The starting design was a nanobody (VHH) set against a patch of helix, strand and loop on bacterial ribonuclease H.

Target sequence: MQKHLSGEDKTTAQAWIDGSSSGNPGLAGAGVIIKKGNEVLGSWQEFLGKTTNNVAEYKSLILAIRKSLELGIKRLVVYTDSELLHRQLTGRYRIRNPRIKELFAKVRELLKDLKDFRIKYIPREQNSEADRLARAARRRR

Starting nanobody: QLQLVESGGGLVQAGGSMRLSCAASRNIIGYNMGWHRQAPGKQRELVAKIILGVTTYADSVKGRFTISRDNTKNTVYLQMNSLKVEDTAVYYCAARDMTSGPYYWGQGTQVTVSS

Co-folded model of the target and the binder:
């Protein structure tokens, strides 16, 4: 039996994200995969133009949250292989860059519609699908 | 500017449970939220903190206390189980903006654990 309330129980969805840039700055892309249990709910990629790797990482997070909300997800765990993103979001490192502050503010607004949100740091080899999507998206198509 | 209001404190027997709530006056996502406590004659100490699902606990409460939050209600909780007399203290909700800004404190709520 699930530990959640009956009728209102929510299955936590999982998202893997990656932002990839061919330089710092360089042509960049975002990759996102969302799963619930073993079911893939979808995968997305987005060309980001020329930007830095950290901006690409934040935009991949924003993409994941937006797609999760579109799918009706209320509880979300995000996996990232970006230590910088993870440290900034969890308060271990201050955000000083104005561009990143703007993106962080966007994340905060989107998260208002979630009941639960967690972000976890994982090794790169455990994020290969999102990495492939992000690298492929660095080319305008 | 950010206001924090604690509730849920009171008297409980040792071995019992109690849940504290901290209601914030605005959106708390992006804040490092936490609970501190101050027992008579002691310095205020961190009990637990949480930001975006990352939690930290004082060694004295690990396995007994759980911090959680509901961002849609701007509320942080502290579930306290297996309470001990030494958990008796005034418990304060605390917040700090990660990007800049001051440290915010609630007024505190008394927790008294009787044997």
């Amino acid at each position: 039996m699930q530990k959640h309330l009956s009728g209102e129980d929510k299955t936590t969805a999982q998202a893997w994200i990656d932002g990839s840039s061919s330089g710092n700055p360089g042509l960049a892309g975002a990759g996102v995969i969302i799963k619930k249990g073993n079911e893939v709910l979808g995968s997305w990629q987005e060309f980001l133009g020329k930007t830095t790797n950290n901006v690409a990482e934040y935009k991949s997070l924003i993409l994941a949250i937006r797609k999760s909300l579109e799918l009706g997800i209320k509880r979300l765990v995000v996996y990232t292989d970006s230590e910088l993103l993870h440290r900034q979001l969890t308060g271990r490192y201050r955000i000083r860059n104005p561009r990143i502050k703007e993106l962080f503010a966007k994340v905060r607004e989107l998260l208002k519609d979630l009941k639960d949100f967690r972000i976890k740091y994982i090794p790169r080899e455990q994020n290969s699908e999102a990495d492939r999507l992000a690298r492929a998206a660095r080319r305008r198509r | 500017q950010l206001q924090l209001v604690e509730s849920g404190g009171g008297l409980v027997q040792a071995g019992g449970s109690m849940r504290l709530s901290c209601a914030a006056s605005r959106n708390i996502i992006g804040y490092n939220m936490g609970w501190h406590r101050q027992a008579p004659g002691k310095q205020r100490e961190l009990v637990a903190k949480i930001i975006l699902g990352v939690t930290t606990y004082a060694d004295s409460v690990k396995g007994r206390f759980t911090i959680s939050r509901d961002n849609t209600k701007n509320t942080v909780y502290l579930q306290m189980n297996s309470l001990k007399v030494e958990d008796t203290a005034v418990y304060y909700c605390a917040a700090r903006d990660m990007t800049s800004g001051p440290y915010y404190w609630g007024q505190g709520t008394q927790v008294t654990v009787s044997s």

All complexes described here were computed, and the binding outcomes are predictions drawn from them, not measurements. Residues are numbered sequentially along each chain, not by an antibody scheme.

In CDR2, Leu52 lay against target Leu89 and Phe117 and shared a backbone hydrogen bond with target Ile119, while binder Ile51 and Val54 rested on target Thr90. In CDR1, Asn27 met target Lys112 and Ile29 met target Leu111. CDR3 placed Met98 against target Leu89, Gly91 and Phe104, Thr99 against the same phenylalanine, and Arg96 near target Arg94. Framework Thr72 touched target Lys115. This design was the first baseline.

## Candidate 1: G30D/T99L

The pair G30D/T99L, in CDR1 and CDR3, was predicted to impair binding. Binder Gly30 had grazed target Phe104 and Arg108, and Thr99 had leaned on that phenylalanine. The candidate could not be placed reliably on the target, so its contacts offered no explanation, and neither mutation could be blamed alone.

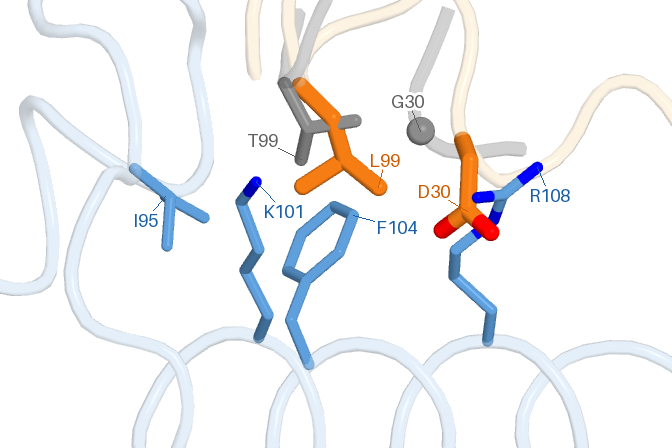
G30D/T99L laid onto the baseline pose near target Phe104 and Arg108, with old side chains gray, new ones orange and target residues blue. Dashes in these pictures mark polar contacts in a single prediction; the text goes by what most predictions agree on, which may be fewer bonds.

## Candidate 2: G53T

G53T, in CDR2, was predicted to be deleterious. The glycine had only brushed target strand residues Phe117 and Arg118, and the threonine variant had no dependable pose. A branched side chain may have restricted the loop's backbone beside this strand.

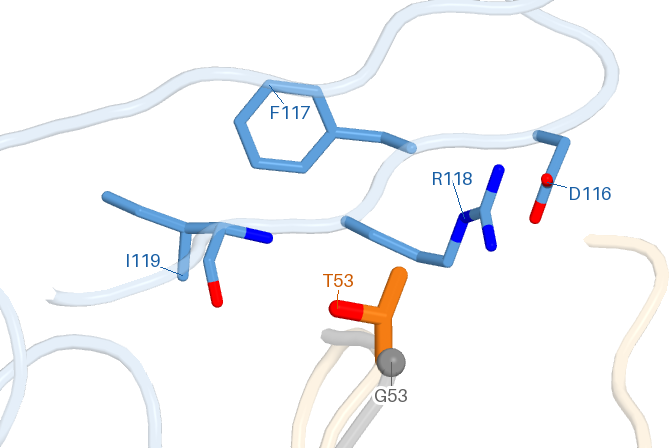
G53T laid onto the baseline pose beside target Asp116, Phe117, Arg118 and Ile119.

## Candidate 3: G53Q

At the same position, G53Q was predicted to be neutral and was not kept. The nanobody took a different pose, in which residue 53 left target Phe117 and Arg118 and lightly touched Phe104 and Arg108. The result therefore did not show that glutamine fitted the original site.

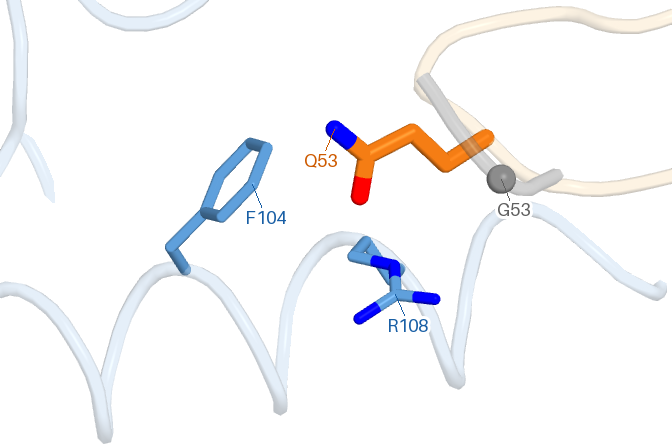
G53Q near target Phe104 and Arg108, with the old binder laid onto the new pose.

## Candidate 4: Y31E/M98R

Predicted binding was essentially unchanged by Y31E/M98R, and the baseline stayed. CDR1 Tyr31 had skimmed target Arg108, while CDR3 Met98 had lain against target Leu89, Gly91 and Phe104. The new pose was uncertain, leaving no evidence that either charged replacement had found a partner.

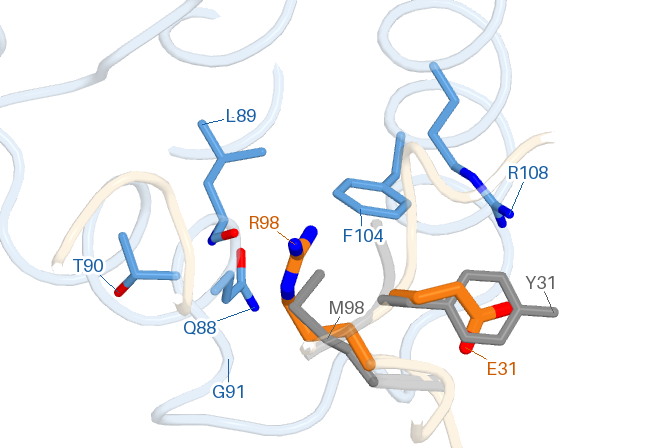
Y31E/M98R laid onto the baseline pose near target Leu89, Gly91, Phe104 and Arg108.

## Candidate 5: R96Y

The CDR3 mutation R96Y was predicted to impair binding. Binder Arg96 had sat near target Arg94, so removing its charge might have relieved a repulsion, yet no reliable pose emerged. The contacts did not explain the loss; the arginine may have helped shape its own loop.

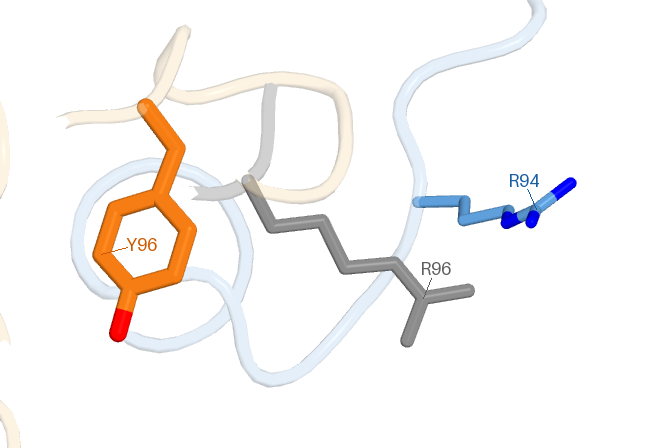
R96Y shown with target Arg94.

## Candidate 6: L52E

For L52E, in CDR2, the prediction was deleterious. Leucine had nestled against target Leu89 and Phe117, with its backbone bonded to Ile119, whereas the glutamate variant had no trustworthy placement. Burying a carboxylate among nonpolar side chains is costly, a plausible reason for the loss.

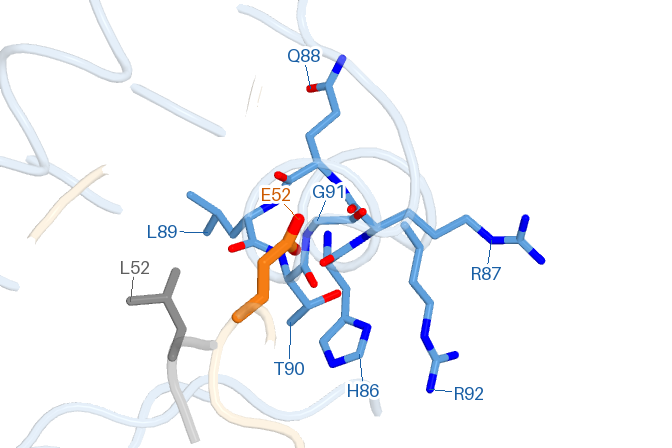
L52E laid onto the baseline pose beside the target stretch from His86 to Arg92.

## Candidate 7: G30F

G30F, in CDR1, was predicted to be neutral and was set aside. Where glycine had hardly reached target Phe104 and Arg108, the ring pressed against Arg108 and Leu111. The pose shifted, however, parting binder Ile29 from target Leu111, binder Met98 from target Gly91, and binder Arg96 from target Arg94. The gains and losses seemed to cancel.

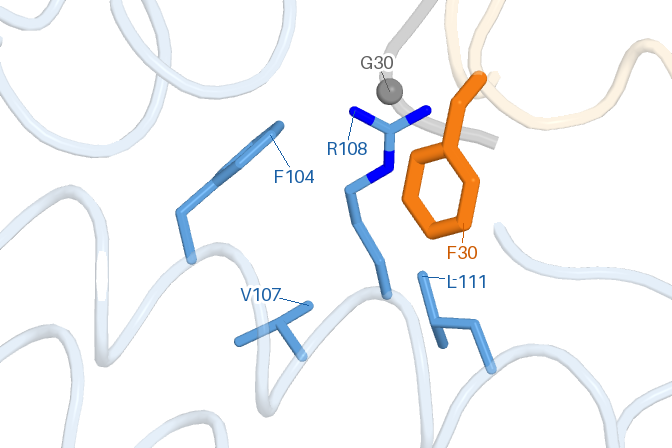
G30F with target Phe104, Val107, Arg108 and Leu111.

## Candidate 8: L52Q

L52Q was predicted to impair binding. The leucine's fit against target Leu89 and Phe117 gave way to an uncertain pose. Because glutamine is polar but uncharged, this suggested that the trouble with glutamate went beyond charge, and that the site preferred a hydrophobic side chain.

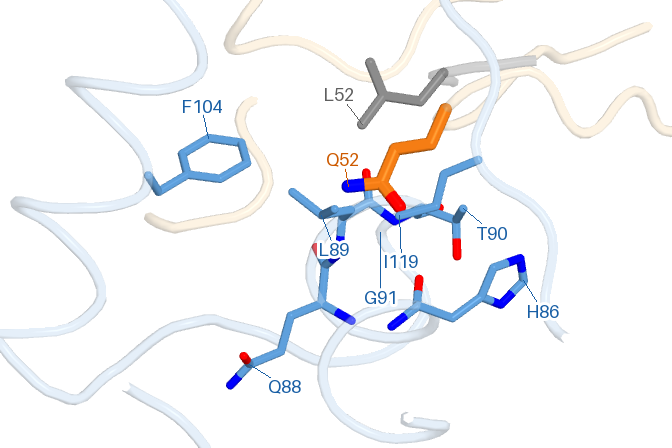
L52Q laid onto the baseline pose near target Leu89, Thr90, Phe104 and Ile119.

## Candidate 9: L52F

L52F was predicted to be strongly beneficial and became the baseline. Phe52 kept the contacts with target Leu89 and Phe117 and the backbone hydrogen bond to Ile119, and it also reached target Leu111. The larger, flat ring probably filled the hydrophobic space between the target's helices and strand more completely, without disturbing the backbone pairing.

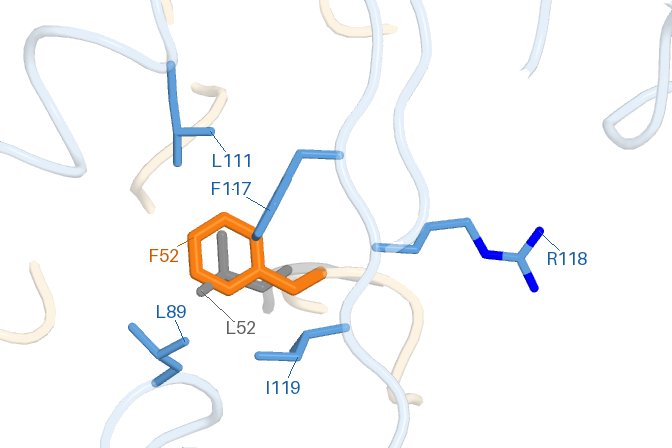
L52F with target Leu89, Leu111, Phe117 and Ile119.

## Candidate 10: V54I

Added to the L52F baseline, the CDR2 mutation V54I was predicted to be deleterious. Valine had rested on target Thr90; isoleucine kept that contact and extended to His86. The contacts did not account for the decline, although the extra carbon may have crowded a snug site.

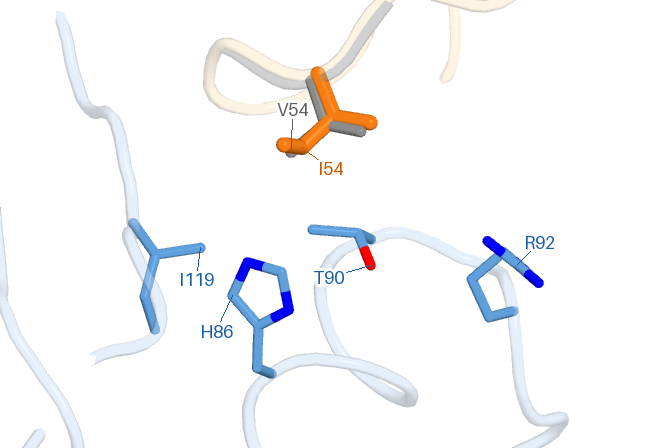
V54I with target His86, Thr90, Arg92 and Ile119.

## Candidate 11: D97Y

D97Y, in CDR3, was predicted to impair binding severely. Asp97 had formed a salt bridge with target Arg108, and tyrosine merely lay against that arginine. Binder Ile29 gained contact and a backbone hydrogen bond with target Arg108, and binder Phe52 reached target Phe104. Meanwhile, CDR3 Met98 and Thr99 lost target Gly91 and Phe104, respectively. The new interactions apparently could not make up for the missing charge pair and the loosened loop.

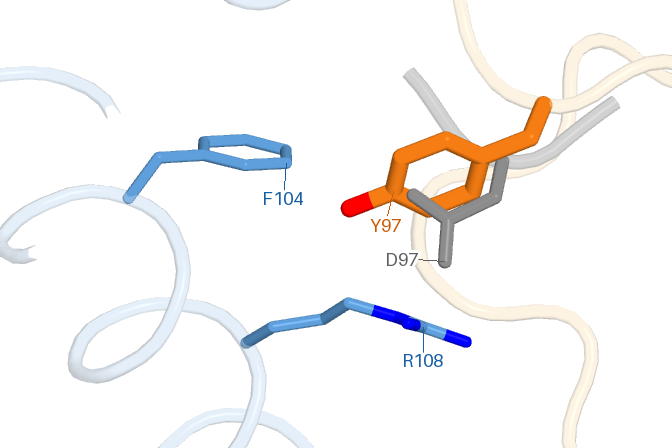
D97Y with target Phe104 and Arg108.

## Candidate 12: I29Y/T99L

Together, I29Y/T99L were predicted to be deleterious. In CDR1, Ile29 had spanned target Leu111, Leu114 and Asp116, but tyrosine retained only Leu111. In CDR3, Leu99 extended threonine's contact with target Phe104 to Lys101, Ala105 and Arg108, and binder Phe52 also met target Phe104. The reduced contact at position 29 was a plausible cause, though this candidate did not separate the mutations.

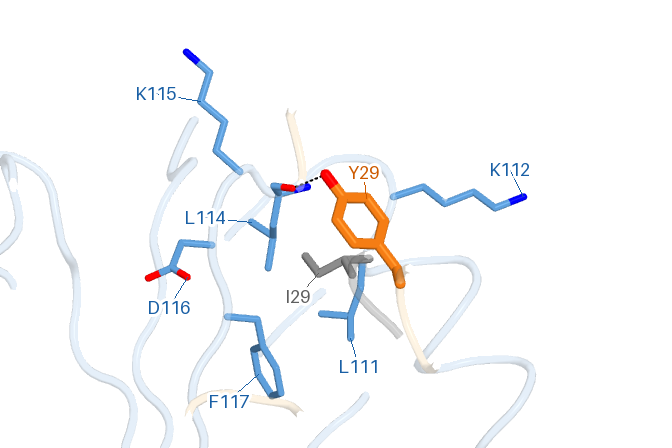
I29Y with target Leu111, Leu114, Asp116 and Phe117.

## Candidate 13: G30A/G101Y

G30A/G101Y was predicted to improve binding, and both mutations joined L52F in the baseline. In CDR1, the alanine methyl settled against target Arg108, which glycine had only grazed. CDR3 position 101 made no persistent target contact before or after, while binder Phe52 gained packing against target Ile119. Ala30 offered the more visible explanation, but an indirect effect of Tyr101 was possible, so the credit went to the pair.

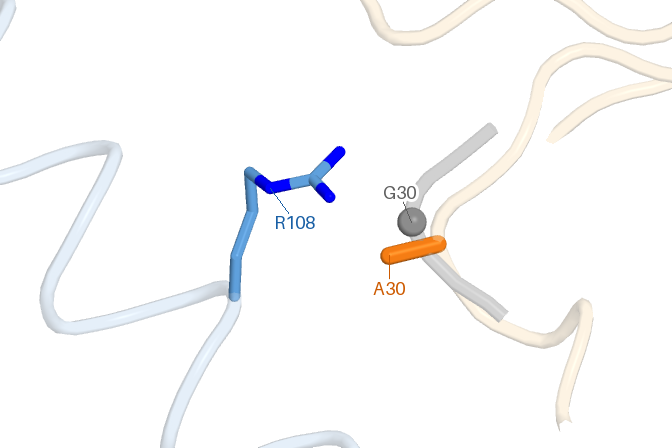
G30A beside target Arg108.

## Candidate 14: I29Y/V54Q

The prediction for I29Y/V54Q was strongly deleterious. Binder Ile29 had fitted against target Leu111, Leu114, Asp116 and Phe117, and binder Val54 against target Thr90. With both replaced, no convincing pose was found. Larger, more polar residues may have suited these sites poorly, but their separate effects remained unknown.

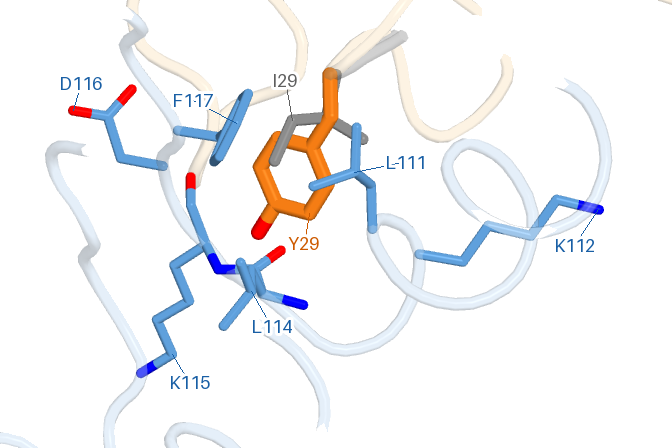
I29Y laid onto the baseline pose near target Leu111, Leu114, Asp116 and Phe117.

## Candidate 15: G53Q

On the updated baseline, G53Q was predicted to impair binding. Gln53 lay along target Arg118, which glycine had scarcely reached, and binder Asn27 gained contact with target Lys112. However, neighboring Phe52 lost both its packing and its backbone hydrogen bond with target Ile119. Glycine probably allowed CDR2 to approach the strand closely, a reading consistent with the earlier threonine loss and the altered pose of the earlier glutamine variant.

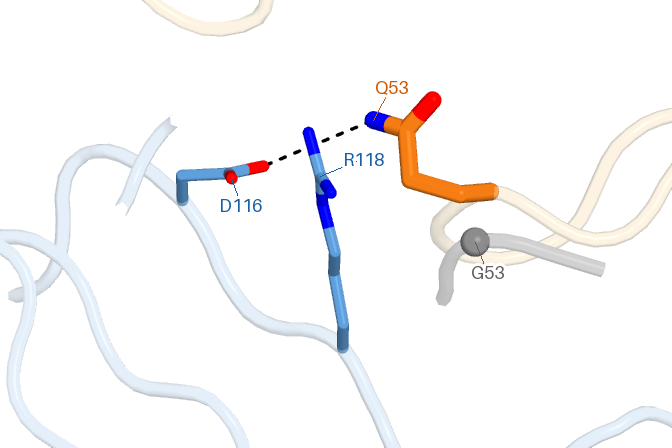
G53Q with target Asp116 and Arg118.

## Candidate 16: A30Q

A large impairment of binding was predicted for A30Q. The CDR1 residue exchanged close packing against target Arg108 for a hydrogen bond to it. That bond may not have repaid the cost of ordering a flexible, polar side chain and stripping away its water. Size alone was an incomplete explanation, since phenylalanine here had been neutral in the starting design, albeit with a shifted pose.

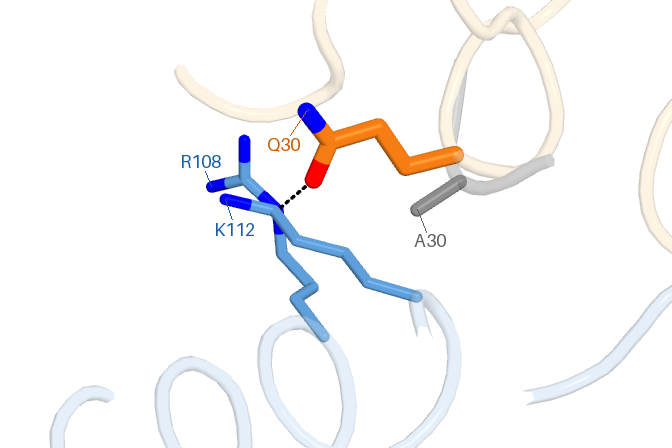
A30Q with target Arg108 and Lys112.

## Candidate 17: T99L

On its own, T99L was predicted to be beneficial, and it was carried into the baseline. Threonine had contacted target Phe104, whereas leucine stretched across Lys101, Phe104, Ala105 and Arg108 on one face of the helix. It probably suited the nonpolar surface formed by the ring, the alanine and the carbon stems of the basic residues. This pointed to G30D and I29Y as the likely liabilities in the earlier T99L pairs, although the baselines differed.

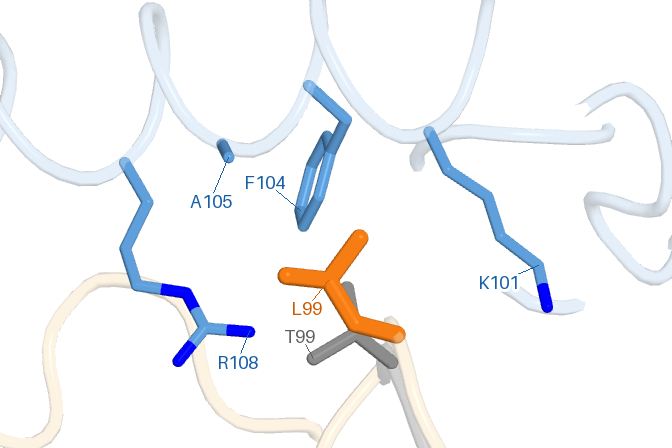
T99L with target Lys101, Phe104, Ala105 and Arg108.

## Candidate 18: F52W/V54I

The CDR2 pair F52W/V54I was predicted to impair binding greatly. Trp52 retained target Leu89, Leu111 and Phe117 and the backbone bond to Ile119, and added Phe104. Binder Ile54 touched target His86 as well as Thr90. These contacts did not explain the loss. Overfilling was possible, but V54I had already been deleterious alone, so tryptophan's share was uncertain.

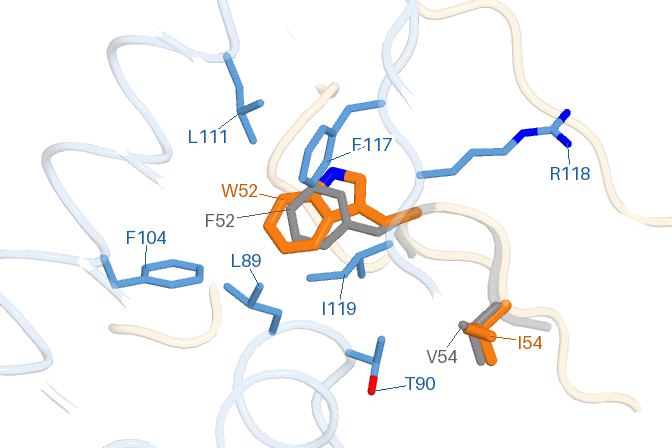
F52W/V54I with target Leu89, Thr90, Phe104, Leu111, Phe117 and Ile119.

## The final design

The best design overall was candidate 17, carrying G30A/L52F/T99L/G101Y.

Final sequence: QLQLVESGGGLVQAGGSMRLSCAASRNIIAYNMGWHRQAPGKQRELVAKIIFGVTTYADSVKGRFTISRDNTKNTVYLQMNSLKVEDTAVYYCAARDMLSYPYYWGQGTQVTVSS

It was predicted to bind far better than the start, and its interface was modeled with confidence. In this complex, binder Tyr101 lay against target Arg94 and hydrogen-bonded to the backbone of target Ile95, although it had shown no steady contact when introduced.

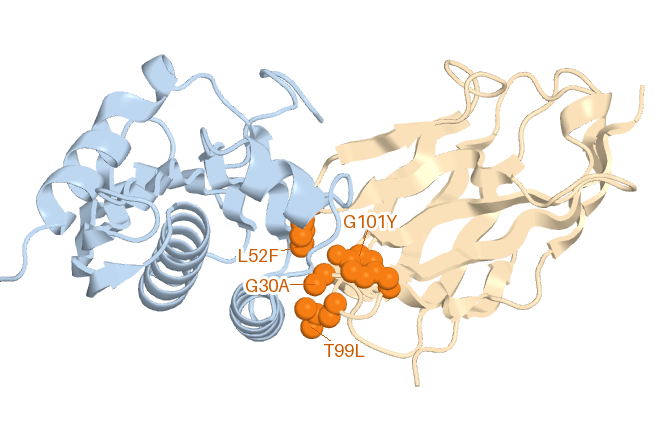
The whole final complex, with the target pale blue, the binder pale orange and the side chains that differ from the start as orange spheres.

## What this target wants

The predictions favored a hydrophobic anchor at binder position 52, with phenylalanine against target Leu89, Leu111 and Phe117 and its backbone paired with Ile119. Beside it, they favored glycine at 53 and valine at 54, the latter sharing target Thr90 with binder Ile51.

Along the target helix, they favored an acidic residue at binder position 97 to pair with target Arg108, and leucine at 99 to cover the surface around target Phe104. The best design also kept aliphatic Ile29 against target Leu111 and Leu114, and carried small Ala30 with aromatic Tyr101, which were supported only as a pair.

The predictions argued against polar residues at binder position 52, added bulk at 53 or 54, glutamine at 30, tyrosine at 96 or 97 and, less certainly, tyrosine at 29 or aspartate at 30. Extra contacts alone were a poor guide: the favored designs added nonpolar contact while preserving the backbone pairing and the salt bridge.